Mutations in a minibinder against barstar

The target is the RNase (barnase) inhibitor barstar from Streptomyces.

Target sequence: MTYDPTGPLVVTVDLDGVTDKAGLMDRCARALELPDWFGRNWDALVDCLADHTVWPDGAVERGLLVVVRGWQAYATARSEEWATAREVFAEAADRTPSLTVALALGGSSEQASDQPG

Starting binder sequence: SEAEFKAMVEEIAKNYNSHVVYIPKLSVKEMKILIRQLEIRIKELAIKKGESKEIAGMLEYLQIFARILKALLAQQ

Structure prediction before any mutation:
Amino acid sequence: MTYDPTGPLVVTVDLDGVTDKAGLMDRCARALELPDWFGRNWDALVDCLADHTVWPDGAVERGLLVVVRGWQAYATARSEEWATAREVFAEAADRTPSLTVALALGGSSEQASDQPG
Amino acid sequence: SEAEFKAMVEEIAKNYNSHVVYIPKLSVKEMKILIRQLEIRIKELAIKKGESKEIAGMLEYLQIFARILKALLAQQ
Repeated sequence: MTYDPTGPLVVTVDLDGVTDKAGLMDRCARALELPDWFGRNWDALVDCLADHTVWPDGAVERGLLVVVRGWQAYATARSEEWATAREVFAEAADRTPSLTVALALGGSSEQASDQPG
Repeated sequence: SEAEFKAMVEEIAKNYNSHVVYIPKLSVKEMKILIRQLEIRIKELAIKKGESKEIAGMLEYLQIFARILKALLAQQ
């Protein structure tokens, strides 16, 4: 168990509007601030998620929580790709105990902040 | 309602063998209520954790779940 005095660093990967693997990879790269050399494939994603050297500043000391939201439409449209994505997330978390991956249920999160005003 | 969140904690506990954590769609207020219910259940299970590996597993999973919700609240 890593030292964690204030709780893990939280990164949100928002997949709302994502329709394919390339979009998923882009959203992951942006949210995790992955370097330009990130290969944008499943093997590269699991390696980056499990590799402390590419984690955001502070995450190594605190642990990293990746919250994936807005995935349900993609999962329905691209069920085999989503199954692979889930396996990648699970494998990364298994390889790196300081990583937790949470999959947010439901679509857009309108109940808490659905008002424009 | 509080009763709905208590039932939700029991449903979450059934998933203690999952490799990833599924987080319900919750407002800030709902997250606070769920954390309270999780902590109540965690205390109950902690008393019994030596009784079976199932109880120990459920305890660990609910602790992870509560830690996730607390981290999400701290993000605001």

All structures and all gains or losses in binding described here are computational predictions, and none has been checked by experiment.

Trial 1 introduces His19Tyr and Lys25Pro into the starting binder, which serves as the reference, and the variant ranks lower. In the reference, both residues lie in a binder loop, where His19 rests against target Ala90 and Lys25 only grazes target Leu105, Glu110 and Gln111. The variant cannot be placed on the target with confidence, so its contacts are unknown and neither mutation can be singled out. Both are dropped.

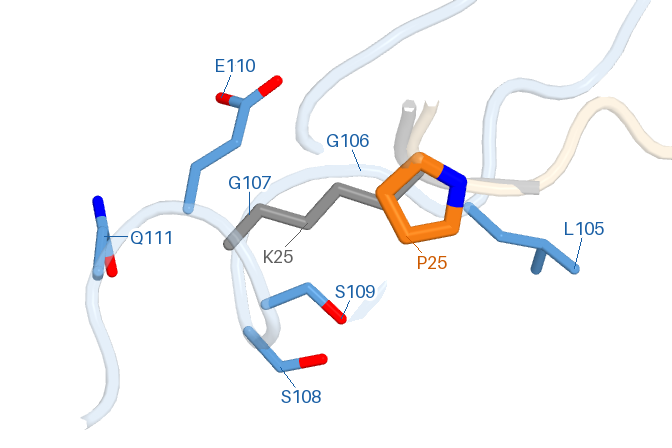
Lys25Pro near target Leu105, Glu110 and Gln111, with the old side chain in gray, the new one in orange and target residues in blue. The close-ups each come from a single predicted structure, whose polar contacts are dashed; the text counts only contacts that most of the models share.

Trial 2, Ile23Thr, is predicted to destabilize the complex. Ile23 lies in the same binder loop, and its backbone hydrogen-bonds to the backbone of target Leu103 and Leu105, at the end of a strand. No reliable binding geometry emerges for the variant. Threonine has the same backbone groups and a similar branched shape, which suggests that the size or nonpolar character of the side chain matters too. Ile23 stays.

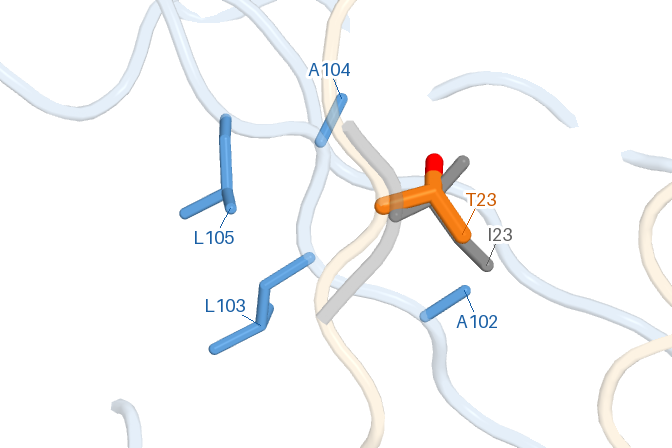
Ile23Thr, with the variant overlaid on the reference pose beside target Ala102 through Leu105.

Trial 3 makes Ile23Arg, which ranks far lower than the reference. The binding mode is again uncertain, so it is unclear whether the backbone bonds to target Leu103 and Leu105 survive. This stretch of the target consists of alanines and leucines, and a long, charged side chain is probably a poor match for it. The reference is unchanged.

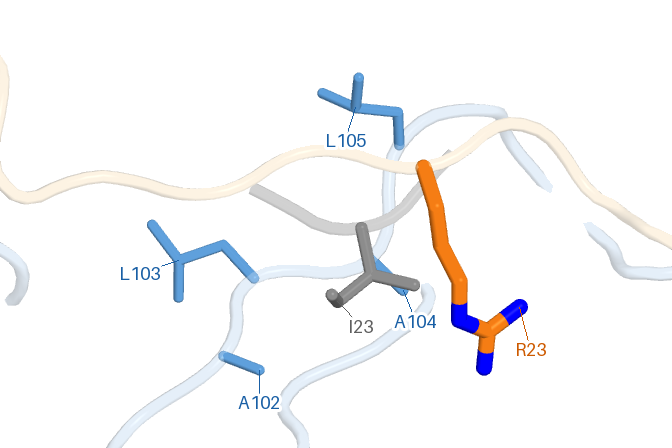
Ile23Arg, superimposed on the reference pose next to target Ala102, Leu103, Ala104 and Leu105.

Trial 4 combines His19Ser, Tyr22Arg and Ala71Ser, and a large destabilization is predicted. In the reference, binder His19 contacts target Ala90, Tyr22 in the loop lies against target Trp71, Leu103 and Leu105, and Ala71 in helix 3 meets target Pro8. Serine and arginine may suit these largely nonpolar partners poorly, but the variant has no dependable pose and the three effects cannot be separated. None is kept.

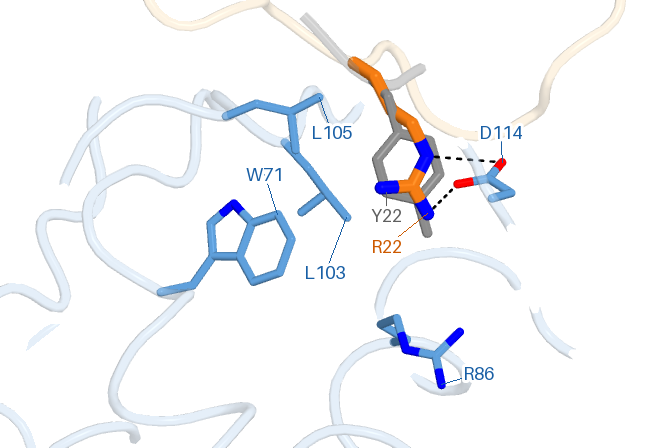
Tyr22Arg with target Trp71, Arg86, Leu103, Leu105 and Asp114.

In trial 5, His19Phe, Ile23Val and Ile68Glu together rank far lower. Besides altering the loop residues that meet target Ala90, Leu103 and Leu105, the set changes binder Ile68, which reaches from helix 3 to target Leu65, Thr100 and Ala102. Burying a carboxylate there could be costly, since it would lose water without gaining an opposite charge. With three mutations and no trustworthy model of the complex, that remains a guess, and the reference stands.

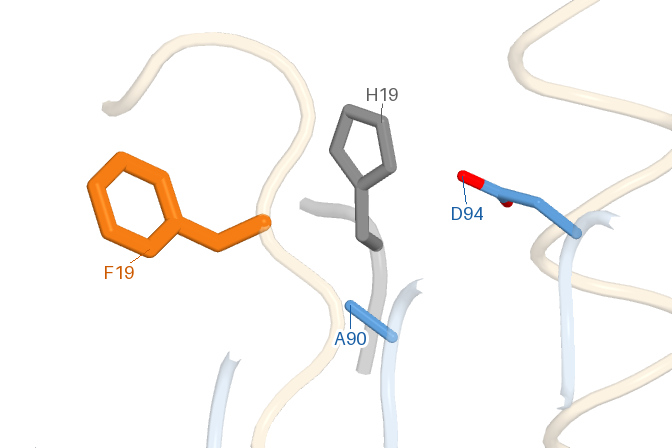
His19Phe, laid onto the reference pose near target Ala90 and Asp94.

Trial 6 brings Val20Ala, Ile23Thr and Glu30Asp, which are predicted to destabilize the complex strongly. Binder Val20 nestles among target Phe89, Ala90 and Leu103, whereas Glu30 in helix 2 has no consistent contact with the target. The new contacts cannot be assigned reliably. Ile23Thr is already unfavorable alone, and lost nonpolar surface at position 20 may add to the penalty, although an effect of Glu30Asp is not excluded. The set is discarded.

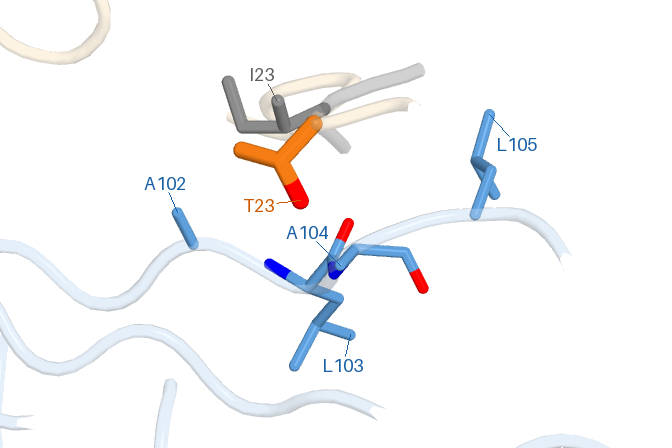
Ile23Thr in the triple variant, overlaid on the reference pose beside target Ala102 through Leu105.

Trial 7 makes His19Lys, which ranks far higher than the reference. The lysine keeps the histidine's contact with target Ala90 and adds a salt bridge to target Asp94, while neighboring binder Val20 gains contact with target Val101. Lysine is longer than histidine and more reliably charged, so the likely advantage is that its carbon chain can lie against the alanine while its tip reaches the carboxylate. This variant becomes the reference.

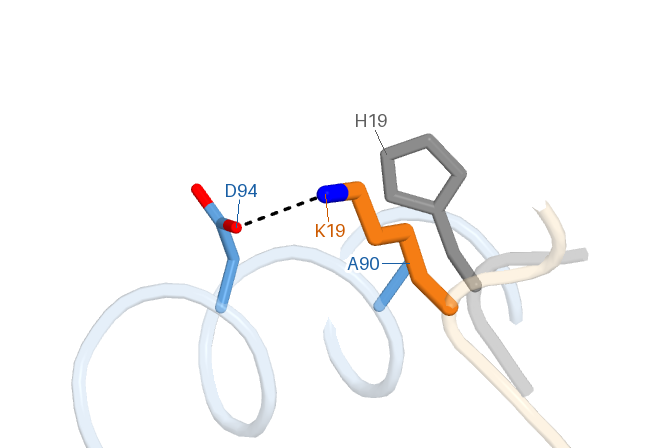
His19Lys with target Ala90 and Asp94.

Trial 8, Tyr22Thr, ranks far lower than the new reference. Where the binder's tyrosine spans target Trp71, Leu103 and Leu105, threonine reaches only Leu105. Binder Lys25 also settles against that leucine, evidently without making up the difference. As a lone mutation, this suggests that position 22 needs enough reach and nonpolar surface to cover the whole patch. Tyr22 is retained.

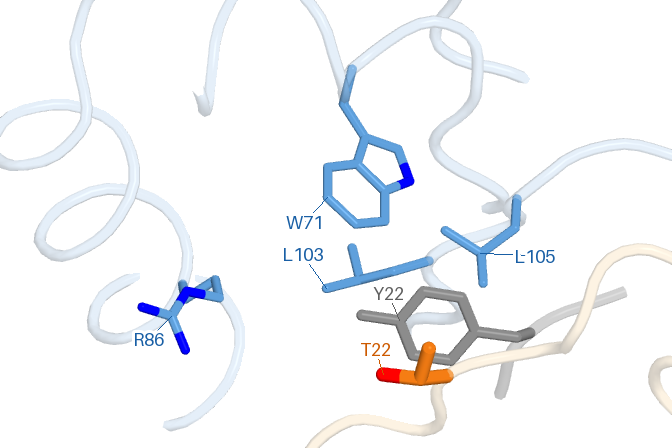
Tyr22Thr with target Trp71, Arg86, Leu103 and Leu105.

Trial 9 pairs Val21Trp with Pro24Tyr in the binder loop, and the prediction is a much less stable complex. Trp21 preserves the valine's backbone hydrogen bonds to target Val101 and Leu103 and adds contact with target Thr100 and Ala102. Tyr24 leans on target Leu105, which the proline only brushes, and binder Ile23 gains target Ala102. These added contacts do not explain the result. The bulky rings or the missing proline may disturb the loop's preferred shape, and neither mutation is kept.

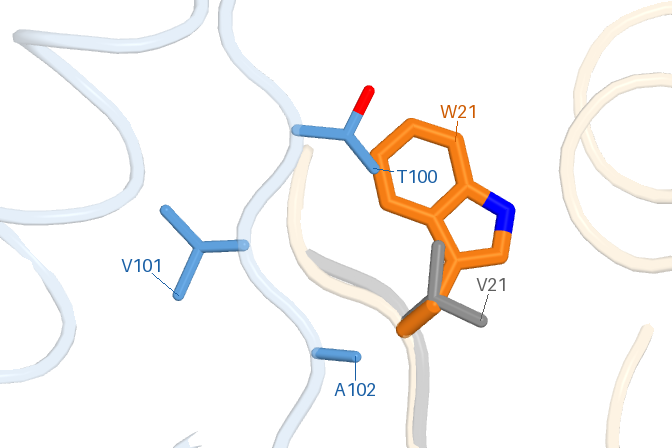
Val21Trp beside target Thr100, Val101 and Ala102.

Trial 10 applies Val21Pro, Lys25Asn and Ile64Lys, a combination predicted to stabilize the complex. Binder Pro21 keeps the backbone hydrogen bond to target Leu103 but loses the one to target Val101, consistent with proline having no amide hydrogen. Asn25, like the lysine before it, makes only glancing contact near target Leu105. In helix 3, Lys64 lies against target Thr100, which Ile64 scarcely reaches. Target Ala102 meanwhile gains contact with binder Ile23 and loses it with binder Ile68. Proline may hold the loop in a shape ready to bind, and the closer contact at position 64 may help, but no mutation is isolated. All three enter the reference.

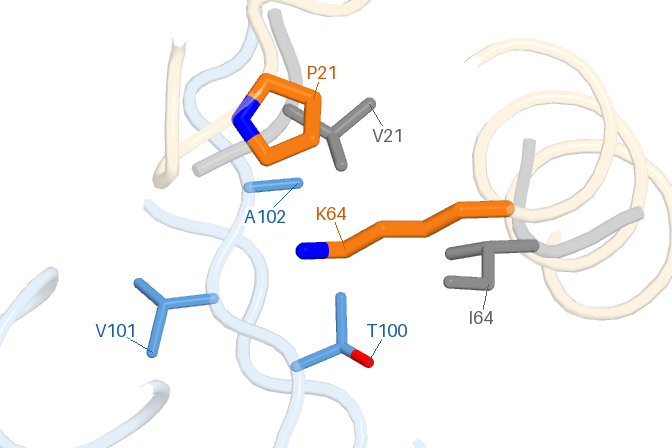
Val21Pro and Ile64Lys with target Thr100, Val101 and Ala102.

With Tyr22Leu, Ile23Tyr and Ile68Thr, trial 11 ranks far lower. In the reference, binder Tyr22 covers target Trp71, Leu103, Leu105 and Pro116, Ile23 touches target Ala102 alongside its backbone bonds, and Ile68 sits on target Leu65 and Thr100. The variant finds no well-defined position on the target. Shorter reach at 22, crowding at 23 and added polarity at 68 are all possible causes, and the mutations are set aside.

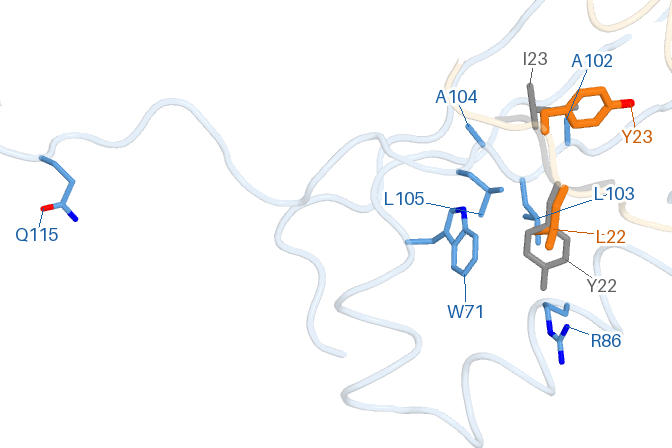
Tyr22Leu and Ile23Tyr with target Trp71, Arg86 and Ala102 through Leu105.

Trial 12 introduces Val20Gln and Tyr22Met, and the pair ranks higher. Binder Gln20 gives up the valine's contact with target Ala90 but keeps target Phe89, Val101 and Leu103. It also lies along Arg86 in a target helix, hydrogen-bonding to its backbone and side chain. Binder Met22 loses target Pro116 yet still covers Trp71, Leu103 and Leu105, so this patch appears not to require an aromatic ring. Binder Lys19 trades its salt bridge with target Asp94 for contact with target Arg86 and Glu87. The new hydrogen bonds are a plausible source of the gain, though methionine may share the credit. Both mutations join the reference.

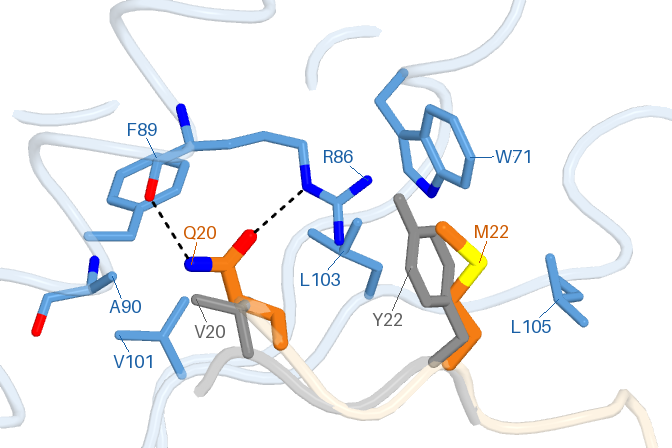
Val20Gln and Tyr22Met among target Trp71, Arg86, Phe89, Ala90, Val101, Leu103 and Leu105.

Trial 13, Ala74Gly, ranks about level with the reference. Ala74 in binder helix 3 only skims target Thr6, and glycine has no persistent target contact. The methyl group seems to contribute little at this edge of the interface, and the reference keeps its alanine.

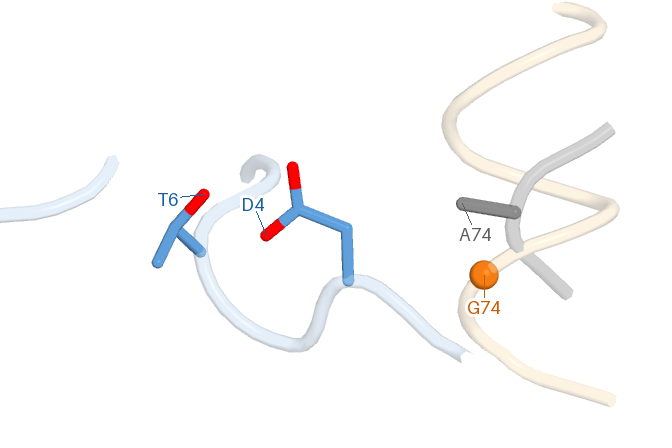
Ala74Gly near target Asp4 and Thr6.

Trial 14 combines Gln20Val and Pro21Gly and is predicted to destabilize the complex greatly. Valine recovers contact with target Ala90 but forfeits the glutamine's interactions with target Arg86. Binder Lys19 leaves target Arg86 and Glu87 and again forms its salt bridge with target Asp94. Gly21 hydrogen-bonds to the backbone of target Val101 as well as Leu103. The restored bonds evidently do not compensate, perhaps because the arginine contacts are worth more, or because a flexible glycine makes the loop costlier to order. Gln20 and Pro21 remain.

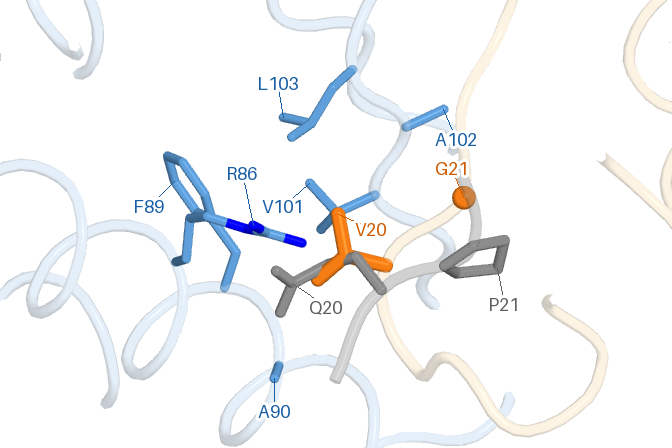
Gln20Val and Pro21Gly with target Arg86, Phe89, Ala90 and Val101 through Leu103.

In trial 15, Met22Gln and Ile23Phe rank far lower. Binder Gln22 still meets target Leu103 and Leu105 but loses the methionine's contact with target Trp71. Phe23 maintains the backbone hydrogen bonds and extends beyond target Ala102 to Val67, Leu103 and Ala104. The loss of the tryptophan contact echoes Tyr22Thr and suggests that a polar amide is a poor substitute for a thioether here, although the larger ring at 23 may carry its own cost. Neither mutation is adopted.

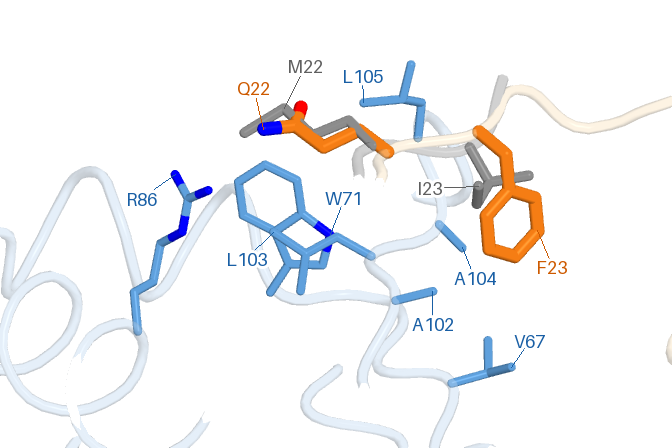
Met22Gln and Ile23Phe with target Val67, Trp71, Arg86 and Ala102 through Leu105.

For trial 16, Ala71Phe, the predicted destabilization is large. The phenylalanine in binder helix 3 keeps the alanine's contact with target Pro8 and adds target Gly7, while binder Leu72 gains target Leu65. The contacts alone do not account for the drop. One possibility is that the helix sits too close to this target loop to accommodate a ring without strain. Ala71 stays.

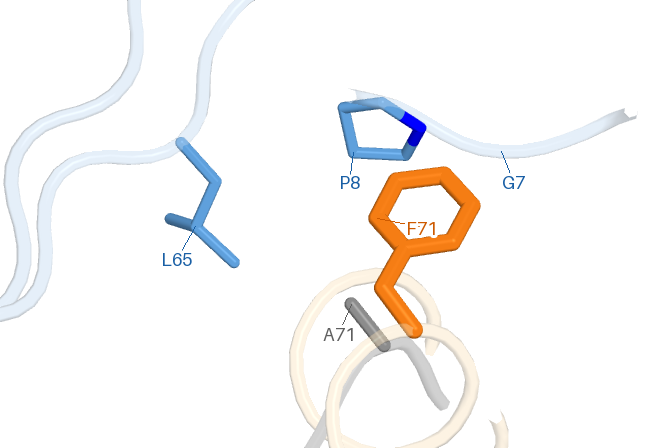
Ala71Phe with target Gly7, Pro8 and Leu65.

Trial 17 makes Ala74Thr, and the ranking is essentially unchanged. The binder's threonine hydrogen-bonds to the backbone of target Thr6, which alanine hardly contacts. A bond at the rim may simply replace one made with water, giving little net benefit. The mutation is not carried forward.

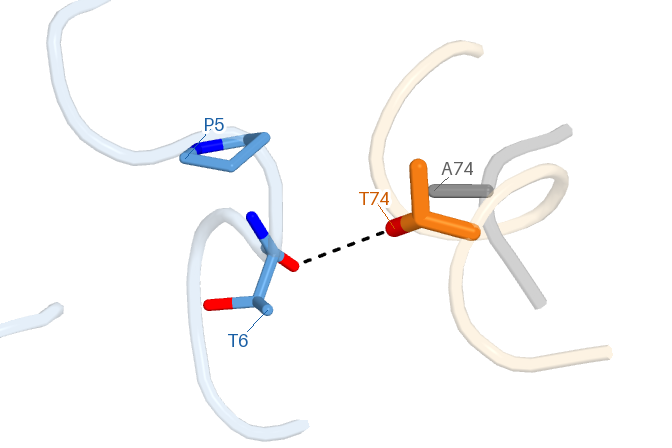
Ala74Thr near target Pro5 and Thr6.

The best design overall is the reference from trial 12, which ranks far higher than the starting binder and has a confidently predicted interface. It carries His19Lys, Val20Gln, Val21Pro, Tyr22Met, Lys25Asn and Ile64Lys.

Final binder sequence: SEAEFKAMVEEIAKNYNSKQPMIPNLSVKEMKILIRQLEIRIKELAIKKGESKEIAGMLEYLQKFARILKALLAQQ

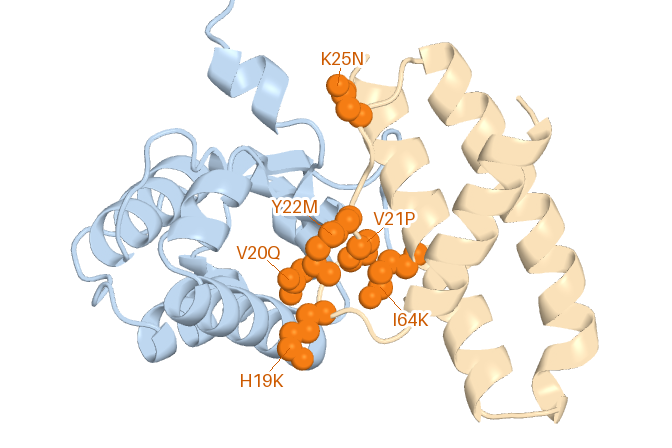
The whole final complex, with the target in pale blue, the binder in pale orange and the side chains that differ from the start as orange spheres.

The predictions favor a binder whose loop, at positions 18 to 23, pairs its backbone with target Leu103 and Leu105 and reaches the neighboring target helix with its side chains. Lysine at 19 gives the clearest individual gain, apparently by combining contact with target Ala90 and access to an acidic residue. Its salt bridge is initially to target Asp94, and in the model of the final design to target Glu87. At 20, glutamine is favored in company with Met22, retaining nonpolar contacts while hydrogen-bonding to target Arg86, which binder Ser18 also engages. Proline is the favored residue at 21, though it is only assessed in combinations. Position 22 appears to need a long, largely nonpolar side chain, such as methionine or tyrosine, that reaches target Trp71 as well as Leu103 and Leu105. At 23, every variant that replaces isoleucine ranks lower.

In binder helix 3, the favored arrangement places Lys64 against target Thr100, nonpolar Ile68 against target Leu65 and Thr100, small Ala71 against target Pro8, and Gln75, which is never varied, against target Val10. Position 74 accepts alanine, glycine or threonine about equally. The predictions argue against polar or charged replacements at 22 and 23 and a bulky ring at 71. Less directly, they disfavor polar residues at 68 and glycine or tryptophan at 21. Extra contacts alone do not ensure better predicted binding, and the favored side chains are those that appear to match the space and polarity of the target surface they face.